Client: The target is a glutaredoxin domain-containing protein: MDDKKVLMITKIGCPYCERAKVVLNEALGGKYNDQIEFFVRENDMDRFGELKEKYQFLTVPTFIDKKTGAVLSDSKEETITDFMKEAVGY

The starting nanobody is: EVQLVESGGGLVQPGRSLTLSCAASGFTFRIYAMGWYRQAPGKQRELVAAIRGVVTEYADSVKGRFTISRDNAKNSIYLQMNSLRPEDTALYYCARITTLRDRKVHVWGQGTQVTVSS

A model of the two together, with the target as the first chain:
């Protein structure tokens, strides 16, 4: 979805990615989910490689603000909340 | 207000070293890419070094002589400039940038002058 403000990059078999999803769905109540493009590495390996080269992240889950290029590689509630507020503006 | 404030410039002899500092405020520092740019008289501003997290990139003309670093606790980036040459003379700018690849600048600092002459 080209209109979504945040890209969330994950992979299959990733416990920290599942923790991040719990933060988004439970702690944040799904508030930001319509603004997130959810991307799974295994669904498009070529695009994953392009994203990794462009944004230079090392681990997943990774959140990217598409407008600014800001990158958060973390699964903690506090850091995800702060990132989403700044990226989405609410 | 987003602010970038450079310091550490000065007049030095060729072969000597300088360290530039850039203090950032008004934004979540650790999630953004940052860079040092320079502008010599009569030339366009050019990227010198960039950093995102632990990943660094350098202009070919400074590789092996300059080192960019960051300290997230101090909201700062640094440029260690060793083996300085007269062609390094320029106004050096700190910048917040999009990515290491496309390097679009969000915010510029005011600049700090580095002059290398005998």
């Amino acid at each position: 979805m080209d209109d979504k403000k945040v890209l969330m990059i994950t992979k299959i078999g990733c416990p920290y990615c599942e923790r991040a999803k719990v933060v988004l769905n439970e702690a944040l109540g799904g508030k930001y989910n319509d603004q997130i493009e959810f991307f799974v590495r295994e669904n498009d390996m070529d695009r994953f490689g392009e994203l990794k080269e462009k944004y230079q992240f090392l681990t997943v889950p990774t959140f990217i603000d598409k407008k600014t290029g800001a990158v958060l590689s973390d699964s903690k509630e506090e850091t995800i909340t702060d990132f989403m507020k700044e990226a989405v503006g609410y | 207000e987003v602010q970038l404030v450079e310091s550490g410039g000065g007049l030095v002899q060729p072969g000597r070293s300088l360290t530039l500092s850039c203090a950032a405020s008004g934004f979540t520092f650790r999630i953004y890419a940052m860079g040092w740019y320079r502008q010599a008289p009569g030339k366009q501003r050019e990227l010198v070094a960039a950093i995102r997290g632990v990943v660094t990139e350098y202009a070919d003309s400074v590789k092996g002589r300059f080192t960019i670093s960051r300290d997230n606790a101090k909201n700062s980036i640094y440029l260690q400039m060793n083996s300085l040459r007269p062609e390094d003379t320029a106004l050096y700018y700190c910048a917040r940038i999009t990515t290491l690849r496309d390097r679009k600048v969000h915010v510029w600092g005011q600049g700090t002058q580095v002059t290398v002459s005998s």

Consultant: Everything said here about structures and binding is computed, not measured.

Client: Can the T98L variant, in the binder's CDR3 and numbered sequentially along the chain, out-bind the starting design?

Consultant: No, it is predicted to fall short. Leucine replaces a small polar side chain with a larger hydrophobic one, but neither design has a reliable pose to explain the loss.

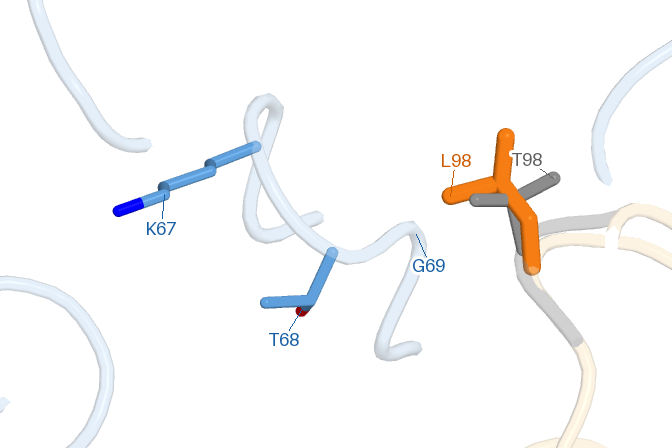
T98L near K67, T68 and G69, with the old side chain gray, the new one orange and target residues blue. Dashes in these pictures mark polar contacts in a single prediction; the discussion ignores those that don't recur across predictions.

Client: Say what D102N, also in CDR3, does to the interaction.

Consultant: It loosens the predicted interaction. A negative charge is removed, but the binder's placement remains uncertain, so I cannot name a lost partner.

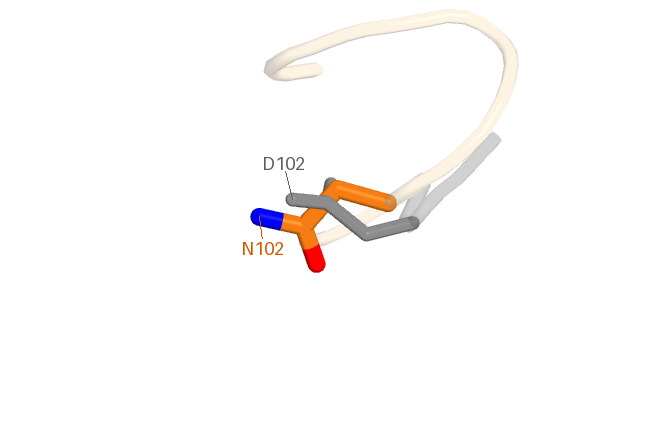
D102N, with the old binder laid onto the new pose and no target residue close enough to draw.

Client: Would T28E, in CDR1, bind better or worse than the running best?

Consultant: Worse, by prediction. Glutamate adds length and negative charge, again without a dependable pose to interpret. The starting design stays.

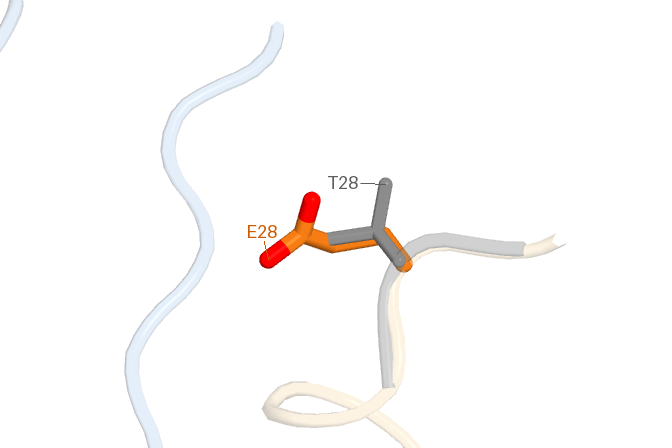
T28E, with the old binder laid onto the new pose and no target residue in range.

Client: What is the net effect of R101I in CDR3?

Consultant: A net gain in predicted binding, making this the running best. A credible pose emerges, with I101 grazing the target's helical E53 and K54. Removing a positive charge near K54 may relieve repulsion.

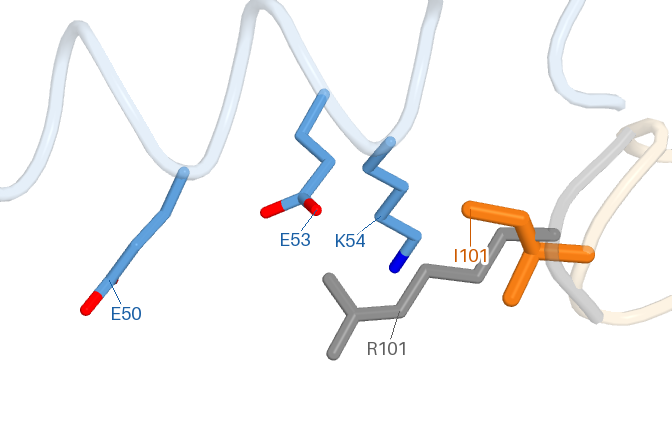
R101I with target residues E50, E53 and K54.

Client: Can I31R, in CDR1, out-bind the running best?

Consultant: Yes, it is predicted to, and it is kept. Both residues rest against the target's A70, V71 and F83 and form a backbone-to-backbone hydrogen bond with V71, so the local contacts do not explain the gain. Elsewhere, binder R52 gains a hydrogen bond to the target's G69 backbone, while binder H106 loses one to the target's T68 backbone, suggesting a shift in seating.

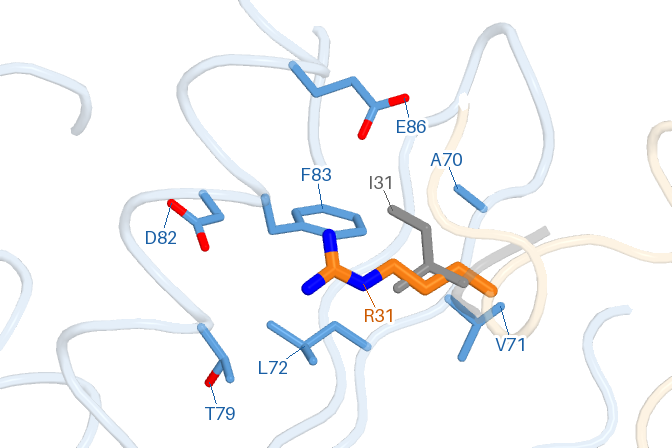
I31R with target residues including A70, V71, D82 and F83.

Client: What does L100D, in CDR3, do to the interaction?

Consultant: It greatly loosens the modelled interaction. Leucine only brushes the target's K54 and Q56, yet with aspartate the pose becomes unreliable. A charge here may be costly to shield from water.

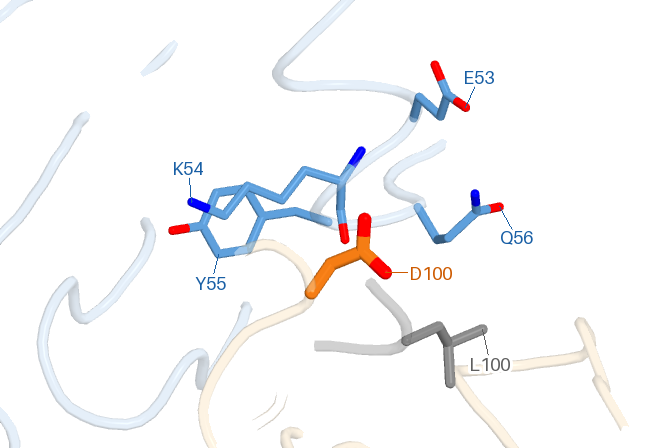
L100D laid onto the earlier pose, with target E53, K54, Y55 and Q56.

Client: Would F27R+D102Y bind better or worse?

Consultant: Far worse, by prediction, with no trustworthy pose. F27 in CDR1 just reaches target E86, while binder D102 forms a salt bridge with target K54 that tyrosine cannot make. Losing that bridge is a plausible cause, but F27R may contribute.

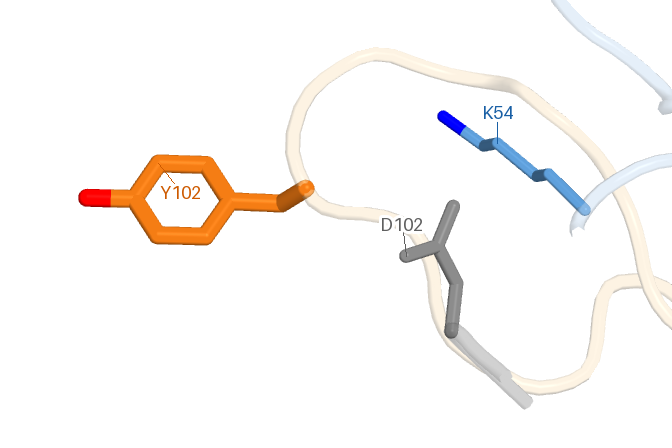
D102Y laid onto the earlier pose, with target K54.

Client: What is the net effect of I101G+D102G?

Consultant: A large net loss in predicted binding, and the placement turns uncertain. The glycines remove both I101's packing against target E53 and K54 and D102's salt bridge. They may also make CDR3 too flexible.

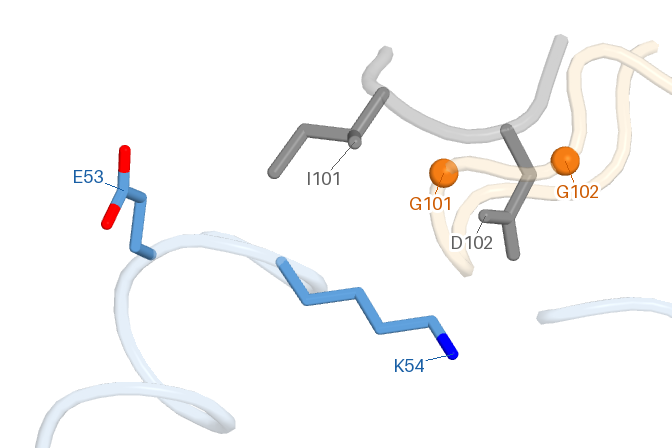
I101G+D102G laid onto the earlier pose, with target E53 and K54.

Client: Can T99V, in CDR3, out-bind the running best?

Consultant: No, it is predicted to fall far short. T99 lies against the target's K54 and Y55, whereas valine yields no convincing pose. The two are nearly the same shape, so the hydroxyl probably matters, although no hydrogen bond from it to the target is evident.

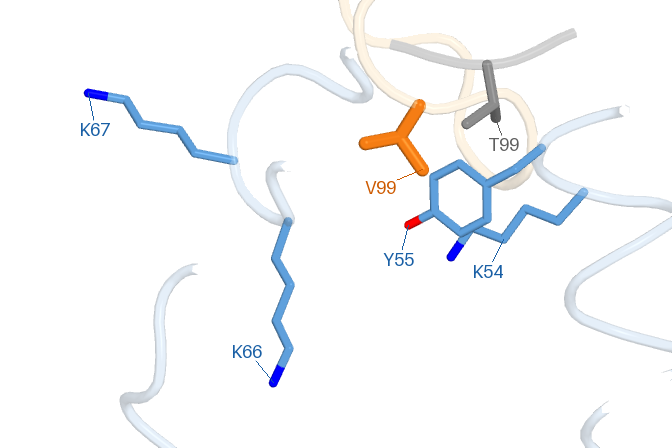
T99V laid onto the earlier pose, with target K54, Y55, K66 and K67.

Client: Say what R52L, in CDR2, does to the interaction.

Consultant: It sharply loosens the predicted interaction and leaves the pose in doubt. Arginine donates a hydrogen bond to the backbone of G69, in a target strand. Leucine's side chain cannot, which may cost the binder an anchor.

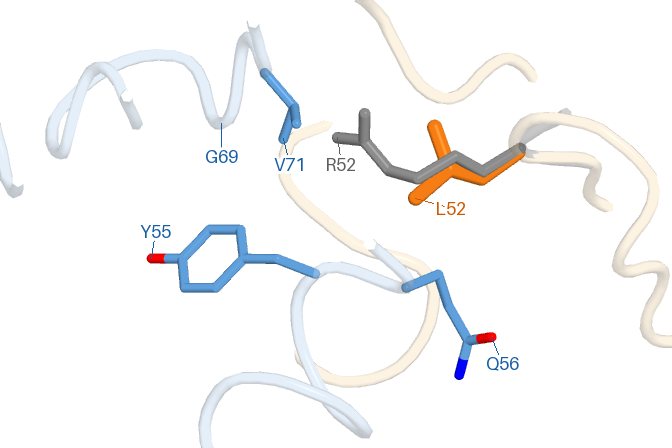
R52L laid onto the earlier pose, with target Y55, Q56, G69 and V71.

Client: Would G53N+V55T, both in CDR2, bind better or worse?

Consultant: Better, by prediction, and both are carried forward. G53 has no steady contact, while N53 lightly touches Q56 in a target loop. T55 keeps valine's packing against Q56 and adds a hydrogen bond. Polar partners seem to suit that glutamine, though neither mutation can take sole credit.

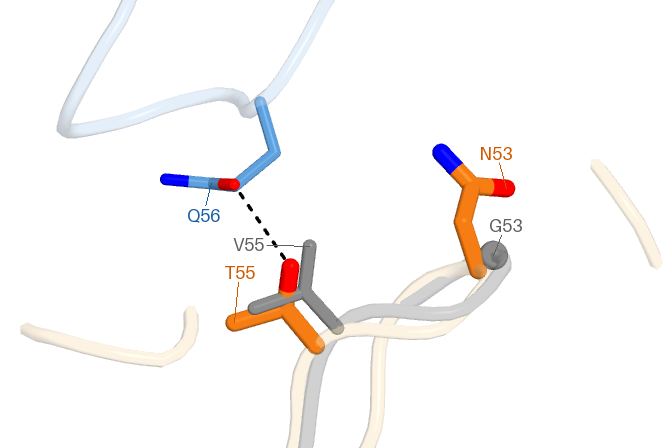
G53N+V55T with target Q56.

Client: What is the net effect of K104E+H106L in CDR3?

Consultant: No net effect is predicted, so the running best stays. Position 104 has no lasting target contact with either charge. At 106, histidine's packing against target K67 gives way to leucine's against neighbouring T68, and binder I101 picks up contact with target E53.

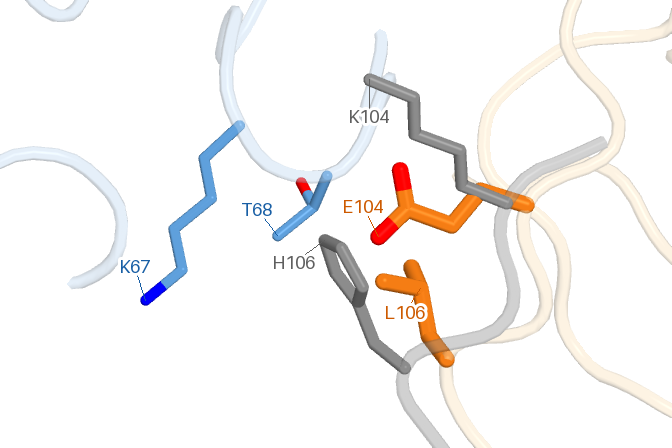
K104E+H106L with target K67 and T68.

Client: Can R31I+T99Q out-bind the running best?

Consultant: No, it falls far short in the prediction, with no reliable pose. Beforehand, R31 contacts target V71 and F83, and T99 contacts target K54 and Y55. Since isoleucine at 31 allows a credible pose in an earlier design, I suspect glutamine is too long for position 99, but this pair cannot establish that.

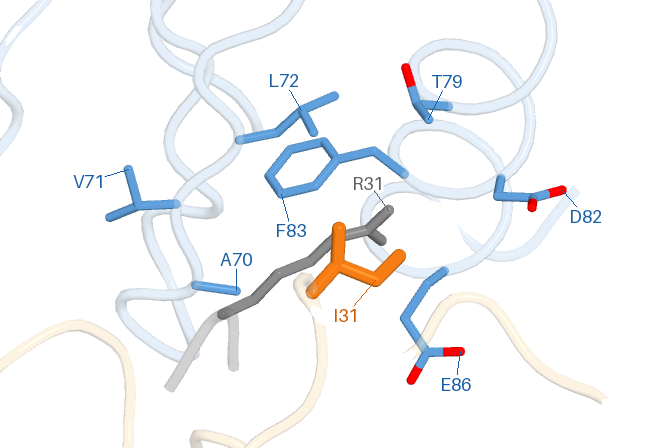
R31I with target residues including A70, V71, D82 and F83.

Client: What does H106L alone do to the interaction?

Consultant: Nothing notable; the predicted interaction holds, and the running best is unchanged. Packing again moves from target K67 to T68, apparently an even trade along that loop.

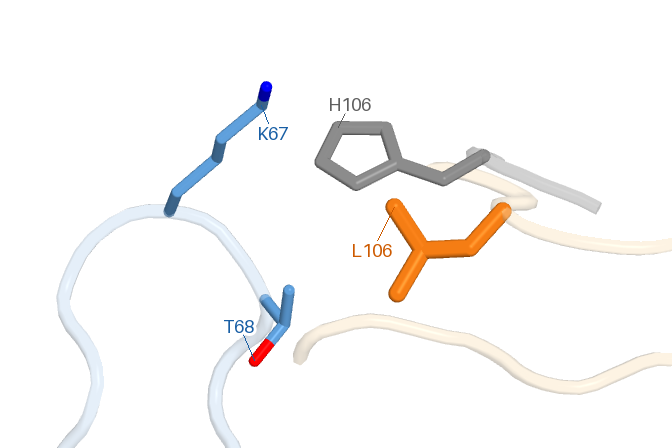
H106L with target K67 and T68.

Client: Would R52L+D102E bind better or worse?

Consultant: It is expected to bind worse. L52 lies against target Y55 and Q56 but lacks arginine's hydrogen bond to the G69 backbone. E102 keeps the salt bridge with target K54 and adds packing there. Together with R52L's result alone, that points to position 52, although this time a pose survives.

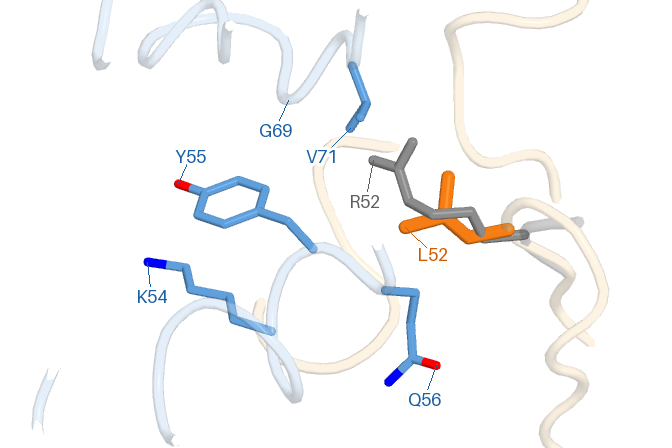
R52L with target K54, Y55, Q56, G69 and V71.

Client: What is the net effect of V54G+K104E, in CDR2 and CDR3?

Consultant: A net gain in computed binding, and both join the running best. Neither binder position touches the target steadily before or after, so contacts do not explain it. Glycine might let CDR2 bend more comfortably, but that is conjecture.

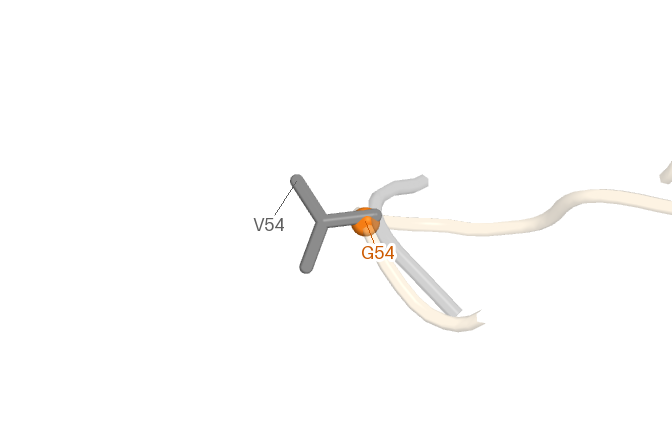
V54G, with no target residue close enough to draw.

Client: Can T99S+H106L out-bind the running best?

Consultant: Yes, it is predicted to, and both are kept. Serine retains the hydroxyl and the contact with target K54 but gives up Y55, while position 106 again trades target K67 for T68. Binder L100 now packs against target Q56, and binder T55 loses its hydrogen bond there. H106L's earlier tie hints that the smaller serine helps, but the background differs and the two may act together.

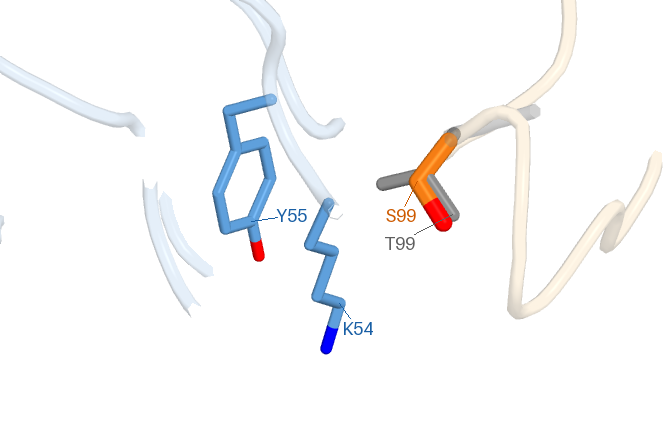
T99S with target K54 and Y55.

Client: Say what R52W does to the interaction.

Consultant: It loosens the predicted interaction severely, leaving no dependable pose. R52 now hydrogen-bonds to the backbones of target Y55 and G69 while lying against Q56. A rigid, bulky tryptophan with one side-chain donor probably cannot bridge them.

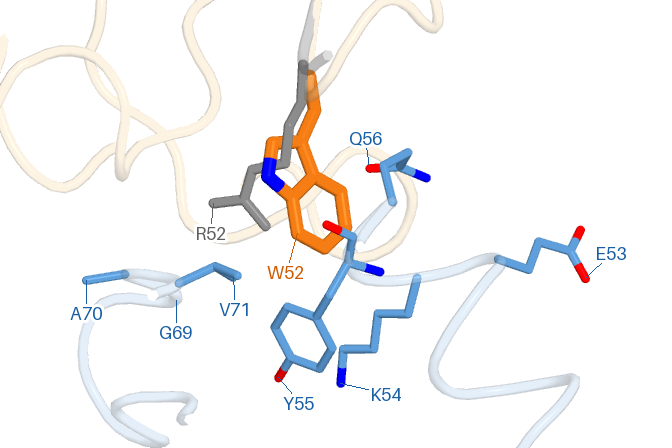
R52W laid onto the earlier pose, with target residues including Y55, Q56 and G69.

Client: Would R31V+I101Y bind better or worse?

Consultant: Far worse, by prediction. V31 keeps the backbone bond to target V71 and packs along A70, V71 and L72, but loses F83 and the salt bridge that R31 now makes with target D82. Y101 keeps target K54 but loses E53. Binder R52 gains packing against V71 and binder T55 regains its bond to target Q56, apparently without compensating. Either mutation could be responsible.

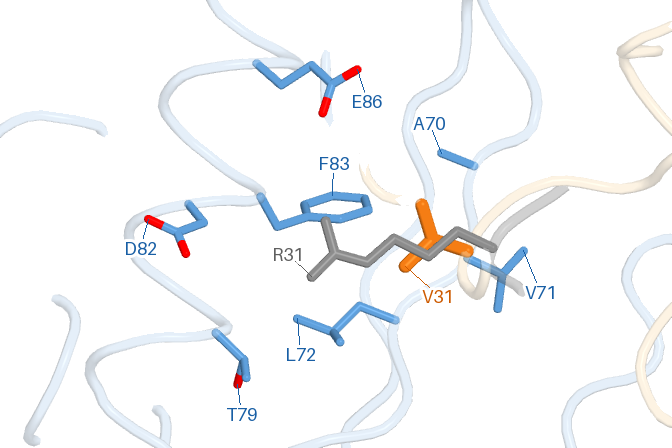
R31V with target residues including A70, V71, L72, D82 and F83.

Client: Which design is best overall?

Consultant: The one carrying I31R+G53N+V54G+V55T+T99S+R101I+K104E+H106L. It has a confidently modelled interface and is predicted to bind far better than the start: EVQLVESGGGLVQPGRSLTLSCAASGFTFRRYAMGWYRQAPGKQRELVAAIRNGTTEYADSVKGRFTISRDNAKNSIYLQMNSLRPEDTALYYCARITSLIDREVLVWGQGTQVTVSS

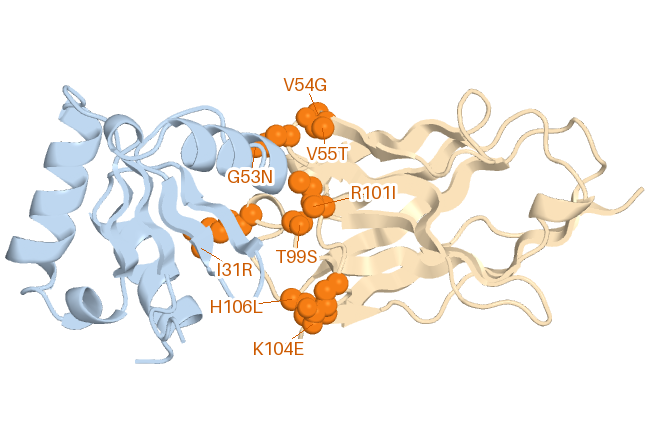
The final complex, with the target pale blue, the binder pale orange and side chains that differ from the start as orange spheres.

Client: What does this target want from a binder?

Consultant: The predictions favor contacts from all three CDRs. In CDR1, arginine at 31 pairs its backbone with the target's strand at V71 and reaches D82 and F83 on a helix. Binder Y32, never varied, rests on target A70 and hydrogen-bonds to E86. In CDR2, they favor arginine at 52 to bond with the target's Y55 and G69 backbones, and polar N53 and T55 beside target Q56, with glycine between them.

In CDR3, they favor a small hydroxyl side chain at 99, isoleucine at 101 and an acid at 102, all around target K54, plus leucine at 100 against target Q56. Binder T98 and L106 meet target T68, though histidine at 106 does about as well where directly compared.

They disfavor leucine or tryptophan at 52, valine at 99, aspartate at 100, arginine at 101 and removing the charge at 102.